# Designing a minibinder against a SnoaL-like protein

The target is a bacterial protein containing a SnoaL-like domain. The site of interest spans a helical stretch, the face of several strands and nearby loops. Our starting binder is a helical miniprotein of 85 residues.

Target sequence: MTIRQGLALAGAAIVAGSVWVSAQSGAAKTFTAQDFVDIQQLYAKYNWSLDSGDADAYASTFTPDGVFNNNVGRDAIVKFANTFHAGLGAHVRHWNTNLMITPTAEGAAGQVYLVLVDFANKPPTIATSASYTDELVKTPQGWRFKKRQTKGDAAPVAPPKN

Starting binder: SEAERLMKEAKALYKKARKLAKKKGNKNMIDFLDQLYNAMMNGKLKDFYQDMGLGMPDSPPGEVTAEQLKVVLKQFARNLDDLKK

This is the structural model for those sequences.
């Protein structure tokens, strides 16, 4: 049982509603050094599973209702991983650098750089560089991505006309 | 024009790769090829590559440039080579 410290609160006025069970209010969760380590392992599992074509392991790094870009829920995420690996991913590896993890009321927020390296080329080349913006939650089975959004480094294109 | 020629070549490679992927029963490759082809035909290559977490040269909305077509042509050729292995 997590001991609630009672200070988490951002919407103090609702204390009139006394948040107990349904709302949880509750004390903010304590974010520990072990949480940071476990999140680093989650980021590694994401990359290894996607690079190796293990779509089920990849999808398990997300919550069942998780979102990767425009792929919503487990079935869409499994399909993305299989499609990506078949067409693009058999030759690539995801390398992450500069991971920033910040505790939040719902779990944690992450930001990380991606360098996607293409090892089919000789010498290997950079297929893309980008960043991820991540929402993370801690479930009974461990940390999971709730949402991941890719932001590419290419210059934006002009918006379409209506 | 260069873009028209590259488009014709990309379509030819797509059809060849898709036929081989179907013969081998590679449904995931068929899905990839069809998504890339549809993105090319609809001027949505930037969006498709961003959804895959990849980079693509910019284009005016709804258009496909010769620079983008060179990327697609290389990709279809690679897919075909992989299917032959």
């Amino acid at each position: 049982m997590t001991i609630r410290q009672g200070l988490a609160l951002a919407g103090a006025a609702i204390v009139a509603g006394s948040v107990w069970v349904s709302a949880q209010s509750g004390a903010a969760k304590t974010f520990t050094a072990q949480d940071f380590v476990d999140i680093q392992q989650l980021y590694a599992k994401y990359n290894w599973s996607l690079d190796s074509g293990d779509a089920d392991a990849y999808a398990s790094t997300f919550t069942p209702d998780g979102v990767f870009n425009n792929n919503v829920g487990r079935d869409a995420i499994v399909k993305f991983a299989n499609t990506f690996h078949a067409g693009l991913g058999a030759h690539v590896r995801h390398w992450n650098t500069n991971l920033m993890i910040t505790p939040t009321a719902e779990g944690a927020a992450g930001q990380v750089y991606l360098v996607l390296v293409d090892f089919a080329n000789k010498p290997p080349t950079i297929a893309t560089s980008a960043s991820y913006t991540d929402e993370l939650v801690k479930t009974p089975q461990g940390w999971r991505f709730k949402k991941r959004q890719t932001k590419g480094d290419a210059a934006p294109v002009a918006p379409p006309k209506n | 024009s260069e873009a028209e020629r590259l488009m014709k070549e990309a379509k030819a490679l797509y059809k060849k790769a898709r036929k081989l992927a179907k013969k081998k029963g590679n449904k995931n490759m068929i899905d990839f090829l069809d998504q890339l082809y549809n993105a090319m035909m609809n001027g949505k290559l930037k969006d498709f590559y961003q959804d895959m977490g990849l980079g693509m040269p910019d284009s005016p909305p709804g258009e496909v440039t010769a620079e983008q077509l060179k990327v697609v042509l290389k990709q279809f050729a690679r897919n075909l080579d992989d299917l032959k292995k």

Every structure and binding effect described here is predicted by computer, and none is measured. Each mutant is compared with the parent sequence, meaning the best design so far.

## The binder's third helix and the following loop

The first mutant puts phenylalanine in place of Met52, in the third helix, and is a poorer predicted binder. Methionine rests against the target's Phe80, Phe84 and Leu88. The ring keeps these neighbors and adds Thr83, while the binder's Asp82 stops packing against target His91. A rigid ring may be harder to seat in this hydrophobic patch.

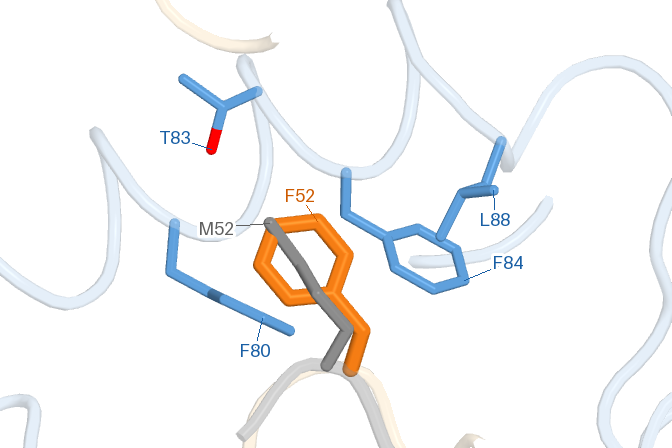
Phenylalanine in place of Met52 beside target Phe80, Thr83, Phe84 and Leu88, with the old side chain gray, the new one orange and target residues blue. Each close-up shows one of several predicted models, with close polar atoms joined by dashes; the discussion ignores those that don't recur across predictions.

With proline in place of Gly55, in the loop, predicted binding is about the same. Glycine's backbone hydrogen bond to target Thr128 gives way to packing against that residue, perhaps an even trade.

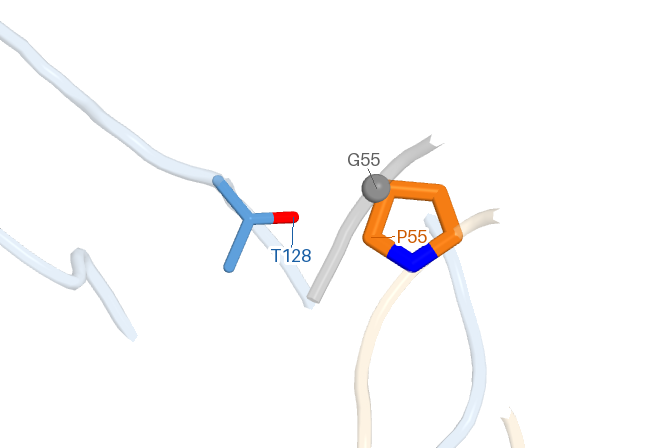
Proline in place of Gly55, next to target Thr128.

## The fourth helix

Lysine in place of Arg78 leaves the calculation indifferent. Arginine forms a salt bridge with target Asp118, hydrogen-bonds to Asn121 and leans on His91. Lysine retains only the salt bridge, which suggests that the positive charge is what counts most.

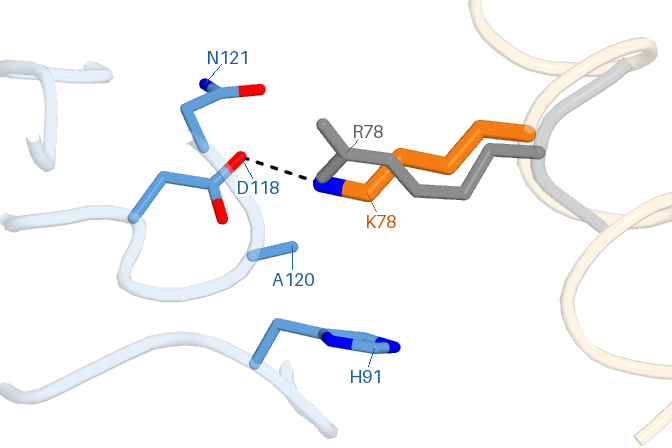
Lysine in place of Arg78, with target His91, Asp118, Ala120 and Asn121.

Glutamate in place of Gln75 makes the design less likely to bind, by the model. Both side chains lie against target Leu88, but glutamine's hydrogen bond to the backbone of target Gly87 disappears. A negative charge may sit badly beside a leucine and a backbone carbonyl.

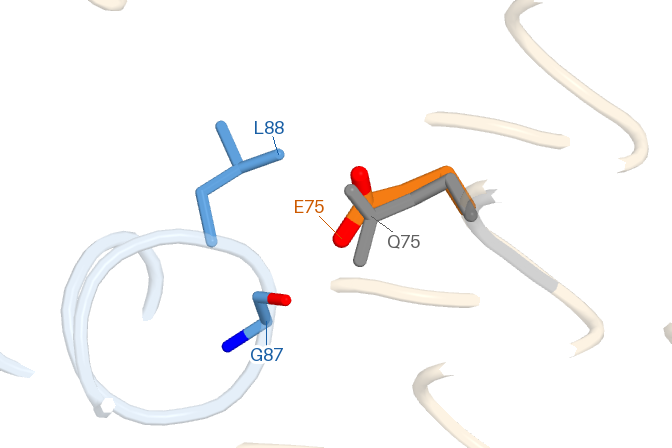
Glutamate in place of Gln75, near target Gly87 and Leu88.

## The second helix and the loop

The calculation disfavors tyrosine in place of Met29, in the second helix. Methionine only grazes the target's Ala86 and Gly87, whereas tyrosine presses against them. Meanwhile the binder's Asp82 loses its hydrogen bond and packing with target His91, so the bulky ring may nudge the binder out of position.

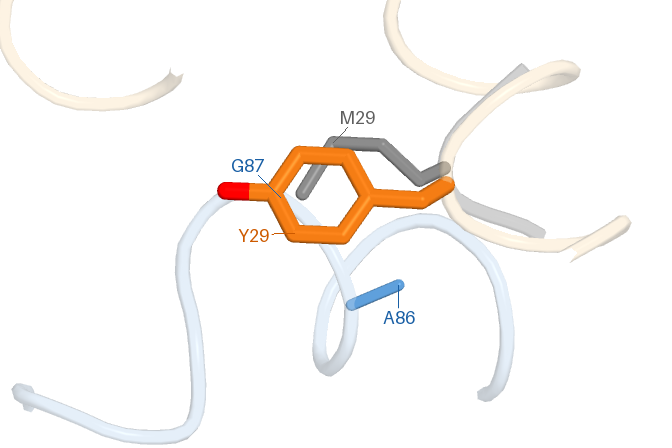
Tyrosine in place of Met29, by target Ala86 and Gly87.

The next mutant has glycine in place of both Met29 and Asp31, plus leucine in place of Phe32, and its predicted binding is poorer. Gly29 just brushes target Ala86, and Gly31 gives up aspartate's faint contact with target Lys79 and Thr83. Leu32 keeps the ring's partners, Thr83, Gly87 and Leu88, and adds Ala86.

Elsewhere, the binder's Tyr49 and Leu54 gain packing, but its Asn79 loses a hydrogen bond to the backbone of target Gly87. Glycines tend to loosen a helix, though no single change can be blamed here.

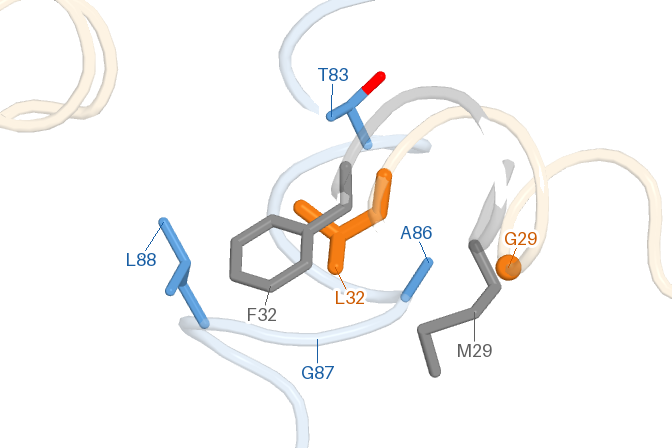
Leucine in place of Phe32 and glycine in place of Met29, with target Thr83, Ala86, Gly87 and Leu88.

Phenylalanine in place of Met56, together with glutamate in place of Asp58, makes no appreciable difference to the prediction. Neither loop position holds a lasting contact with the target before or after.

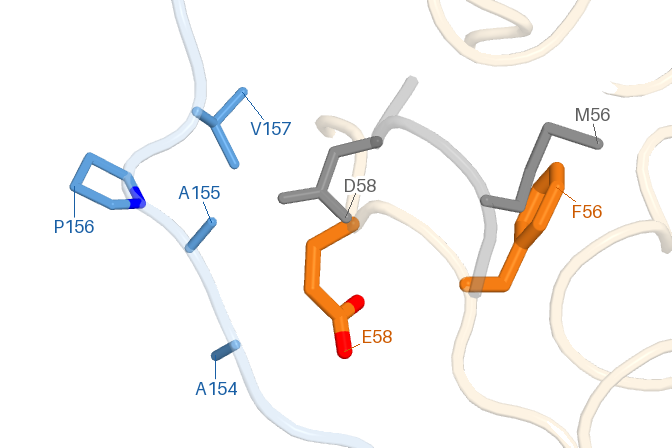
Glutamate in place of Asp58 and phenylalanine in place of Met56, with target Ala154 through Val157.

Asparagine in place of Met29 gives a poorer predicted binder. It settles against target Ala86, and the binder's Met52 now reaches target Thr83, so the contacts do not explain the decline. Methionine's greater liking for helices is one possibility.

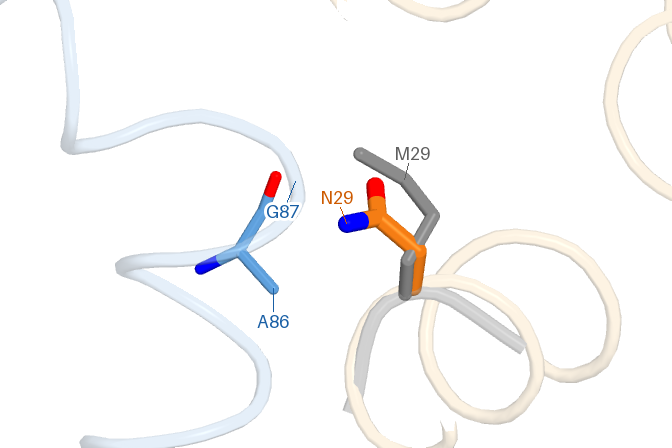
Asparagine in place of Met29, near target Ala86 and Gly87.

By the model, glutamate in place of Gly55 leaves the design about as likely to bind. The backbone hydrogen bond to target Thr128 goes, and the new residue only skims Thr128, Gly152 and Asp153. That bond appears dispensable in this parent sequence.

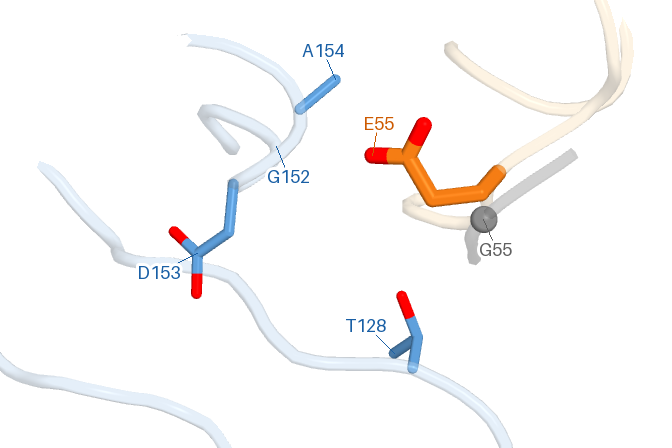
Glutamate in place of Gly55, with target Thr128, Gly152, Asp153 and Ala154.

Valine in place of Leu54, combined with threonine in place of Pro57, is favored by the calculation. The shorter valine stays against target Thr128 but lets go of Leu88. Threonine meets target Ala155, where proline had no stable partner.

Beyond these positions, the binder's Gln50 gains a hydrogen bond to the backbone of target Thr150, its Met52 reaches target Thr83, and its Lys74 reaches target Ala158. The loop may have settled into a better fit, through either change or both. This mutant becomes the parent sequence.

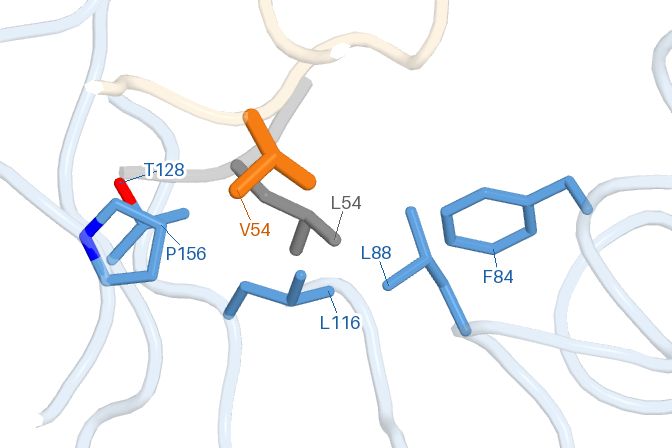
Valine in place of Leu54, with target Phe84, Leu88, Leu116 and Thr128.

## Around the target's Gly87 and Leu88

Histidine in place of Gln75 makes a better predicted binder, and the change is carried forward. It stays against target Leu88 and, like glutamate, gives up the hydrogen bond to Gly87. Losing that bond is therefore unlikely to explain the glutamate result by itself; a mostly neutral ring may simply suit this spot better than a carboxylate.

The binder's Tyr49 also gains packing against target Leu88, and its Arg78 hydrogen-bonds to target Asn121, although Lys74 loses its contact with Ala158.

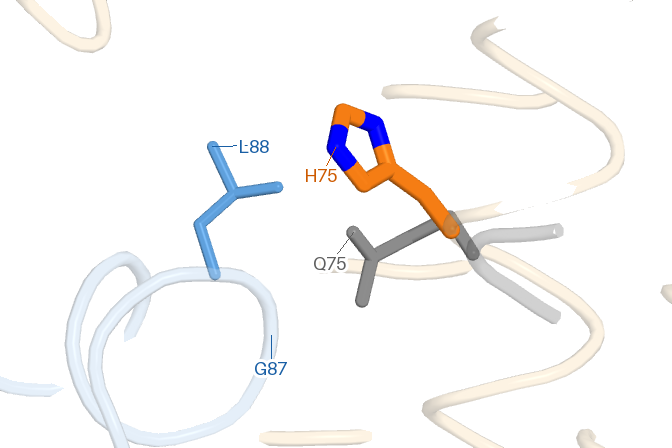
Histidine in place of Gln75, beside target Gly87 and Leu88.

A mutant with phenylalanine in place of Tyr49, alanine in place of Gly55 and methionine in place of Arg78 is far less likely to bind, by the model. Position 49 slackens its hold on target Leu88, while Ala55 makes a backbone hydrogen bond to target Thr128. Met78 loses both the salt bridge to target Asp118 and the hydrogen bond to Asn121, and hardly reaches Gly87 and His91. Since lysine was tolerated here, the missing charge is a plausible cause, though it is not tested alone.

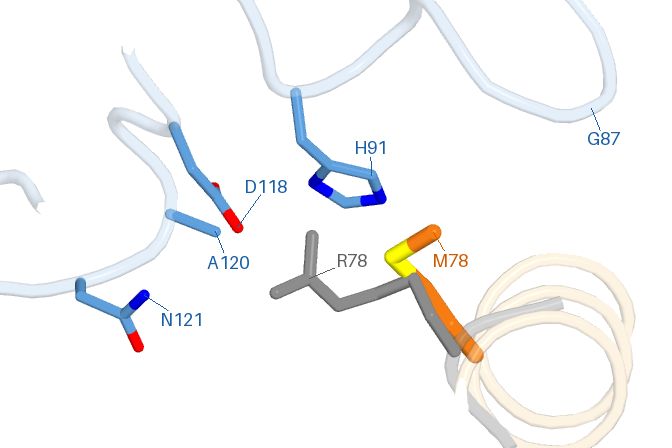
Methionine in place of Arg78, with target Gly87, His91, Asp118, Ala120 and Asn121.

## Helices facing the target's helical stretch

Aspartate in place of Asn28, in the second helix, leaves predicted binding essentially unchanged. The two side chains have similar shapes and both rest on target Asn82, so this position seems to accept a negative charge.

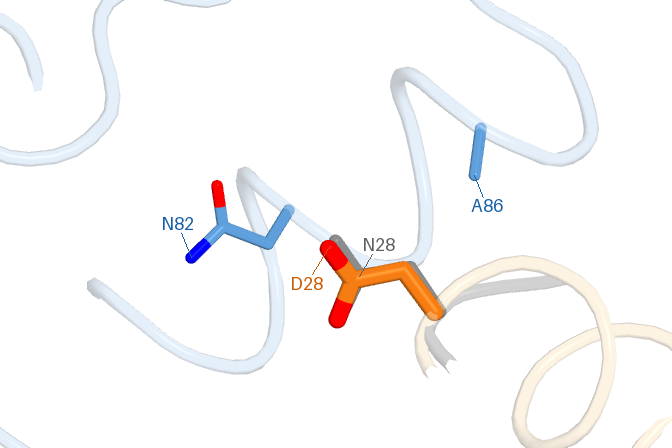
Aspartate in place of Asn28, with target Asn82 and Ala86.

On its own, leucine in place of Phe32 is disfavored by the calculation. It still meets target Thr83, Gly87 and Leu88, and the binder's Met29 and Phe48 gain packing. However, the binder's Tyr49 leaves target Leu88, and its Asn79 loses the hydrogen bond to Gly87, as in the earlier mutant containing Leu32. The broad phenyl ring may help hold these neighbors in register.

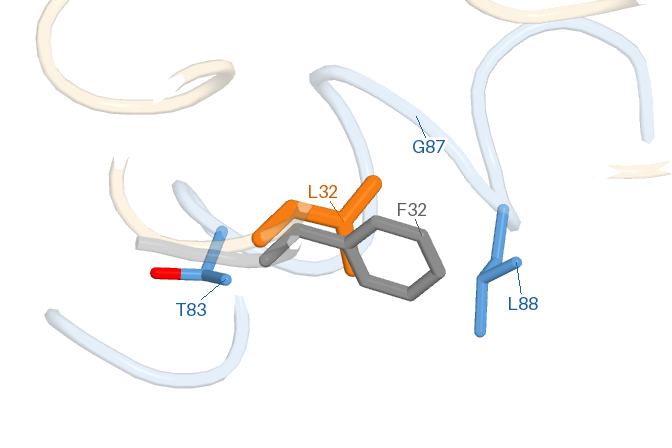
Leucine in place of Phe32, against target Thr83, Gly87 and Leu88.

Arginine in place of Asn28, tyrosine in place of Phe32 and asparagine in place of Thr57 together make a much poorer predicted binder. Locally little looks amiss: Arg28 adds a hydrogen bond to target Asn82, Tyr32 keeps the ring's partners, and Asn57 trades packing on target Ala155 for a hydrogen bond to its backbone.

Farther away, the binder's Asp51 shifts toward target Phe68 and Asn69, losing its hydrogen bond and packing with Asn70. The binder's Gln50 also swaps its backbone bond to Asn69 for packing. This rearrangement may be the cost, but it cannot be traced to one change.

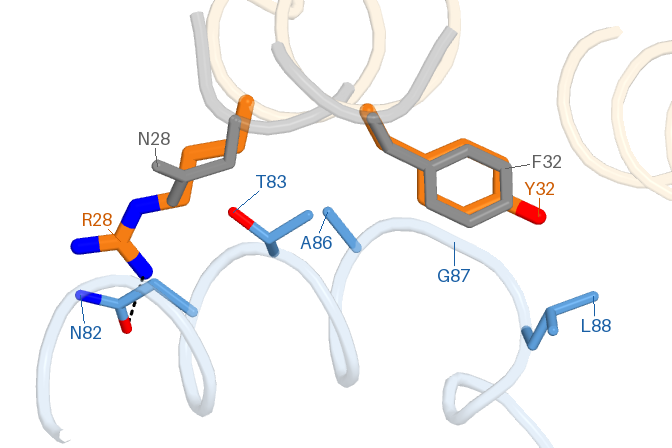
Tyrosine in place of Phe32 and arginine in place of Asn28, with target Asn82, Thr83, Ala86, Gly87 and Leu88.

The model rates binding as less likely with alanine in place of Arg78 and threonine in place of Asn79. Alanine cannot reach target Asp118 or Asn121, and threonine keeps only a glancing contact with Gly87 where asparagine had a hydrogen bond. A new backbone bond from the binder's Asp51 to target Asn71 apparently does not make up for these losses.

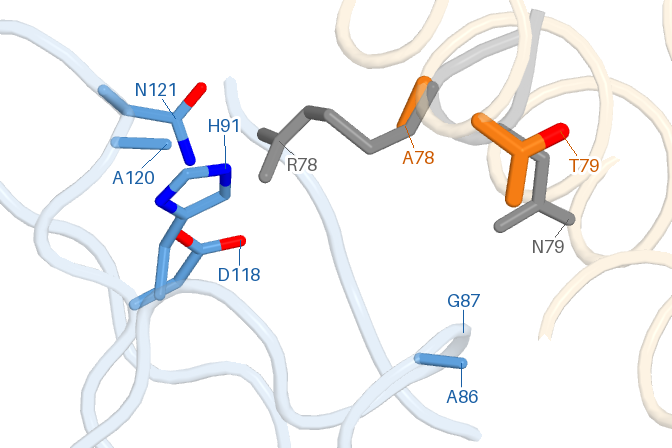
Alanine in place of Arg78 and threonine in place of Asn79, with target Gly87, His91, Asp118 and Asn121.

## The third helix, the loop and the target's strands

Glutamate in place of Gln50, isoleucine in place of Met52 and proline in place of Gly55 yield a better predicted binder, and all are kept. Glu50 retains the backbone hydrogen bond to target Asn69 but drops the bond to Thr150. Ile52 stays on target Phe80 and Phe84 while releasing Thr83 and Leu88. Where glycine made only light contact, Pro55 forms a backbone hydrogen bond to target Thr128 and nestles against Ala130, Thr150 and Gly152.

The binder's Val54 now reaches target Phe84 and Leu116, and its Arg78 leans on target His91, though Tyr49 leaves Leu88. Proline alone made no difference in the starting binder, so any benefit probably depends on its new neighbors.

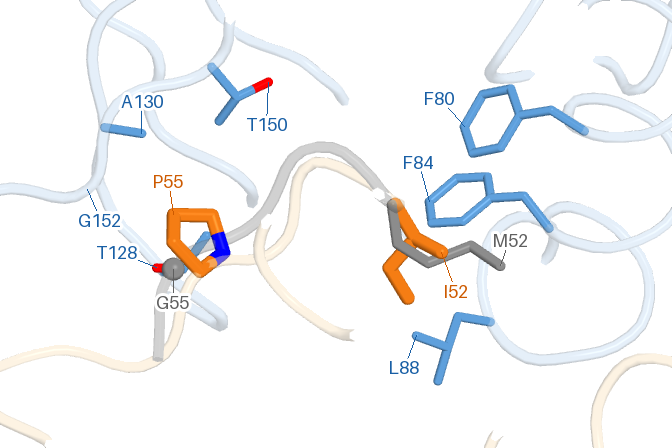
Isoleucine in place of Met52 and proline in place of Gly55, with target Phe80, Phe84, Thr128, Ala130, Thr150 and Gly152.

## What this target wants from a binder

That last mutant is the best overall, a far better predicted binder than the start, with a confidently modelled interface. It carries Glu50, Ile52, Val54, Pro55, Thr57 and His75.

Final binder: SEAERLMKEAKALYKKARKLAKKKGNKNMIDFLDQLYNAMMNGKLKDFYEDIGVPMTDSPPGEVTAEQLKVVLKHFARNLDDLKK

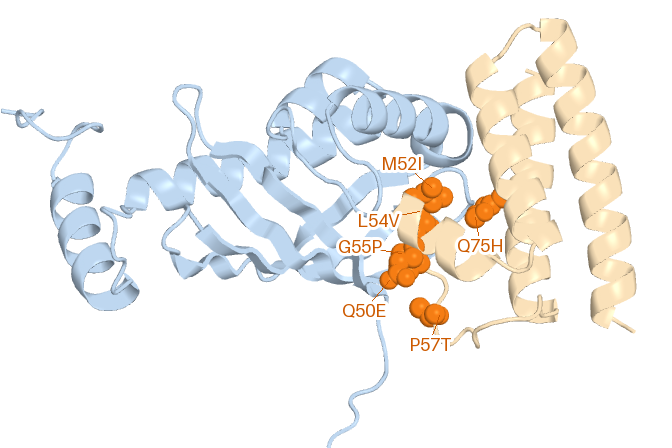
The final complex, with the target pale blue, the binder pale orange and side chains that differ from the start as orange spheres.

The predictions favor compact nonpolar side chains at binder positions 52, 54 and 55, covering the target's Phe80, Phe84 and neighboring strands, although isoleucine, valine and proline each improved the prediction only alongside other changes. Around target Gly87 and Leu88, they favor phenylalanine at binder position 32 and histidine at 75, with methionine at 29 nearby.

The preferred polar arrangement has a positive charge at binder position 78, opposite target Asp118. It also retains hydrogen bonds from the binder's Glu50 and Asp51 to the target's Asn69–Asn70 loop, from its Asn79 to target Gly87, and from its Asp82 to target His91.

The predictions argue against phenylalanine at binder position 52, glutamate at 75, leucine at 32, and tyrosine or asparagine at 29. Both mutants lacking the charge at 78 are also disfavored. Added contacts alone are a poor guide, so check what each change disturbs elsewhere in the modelled interface.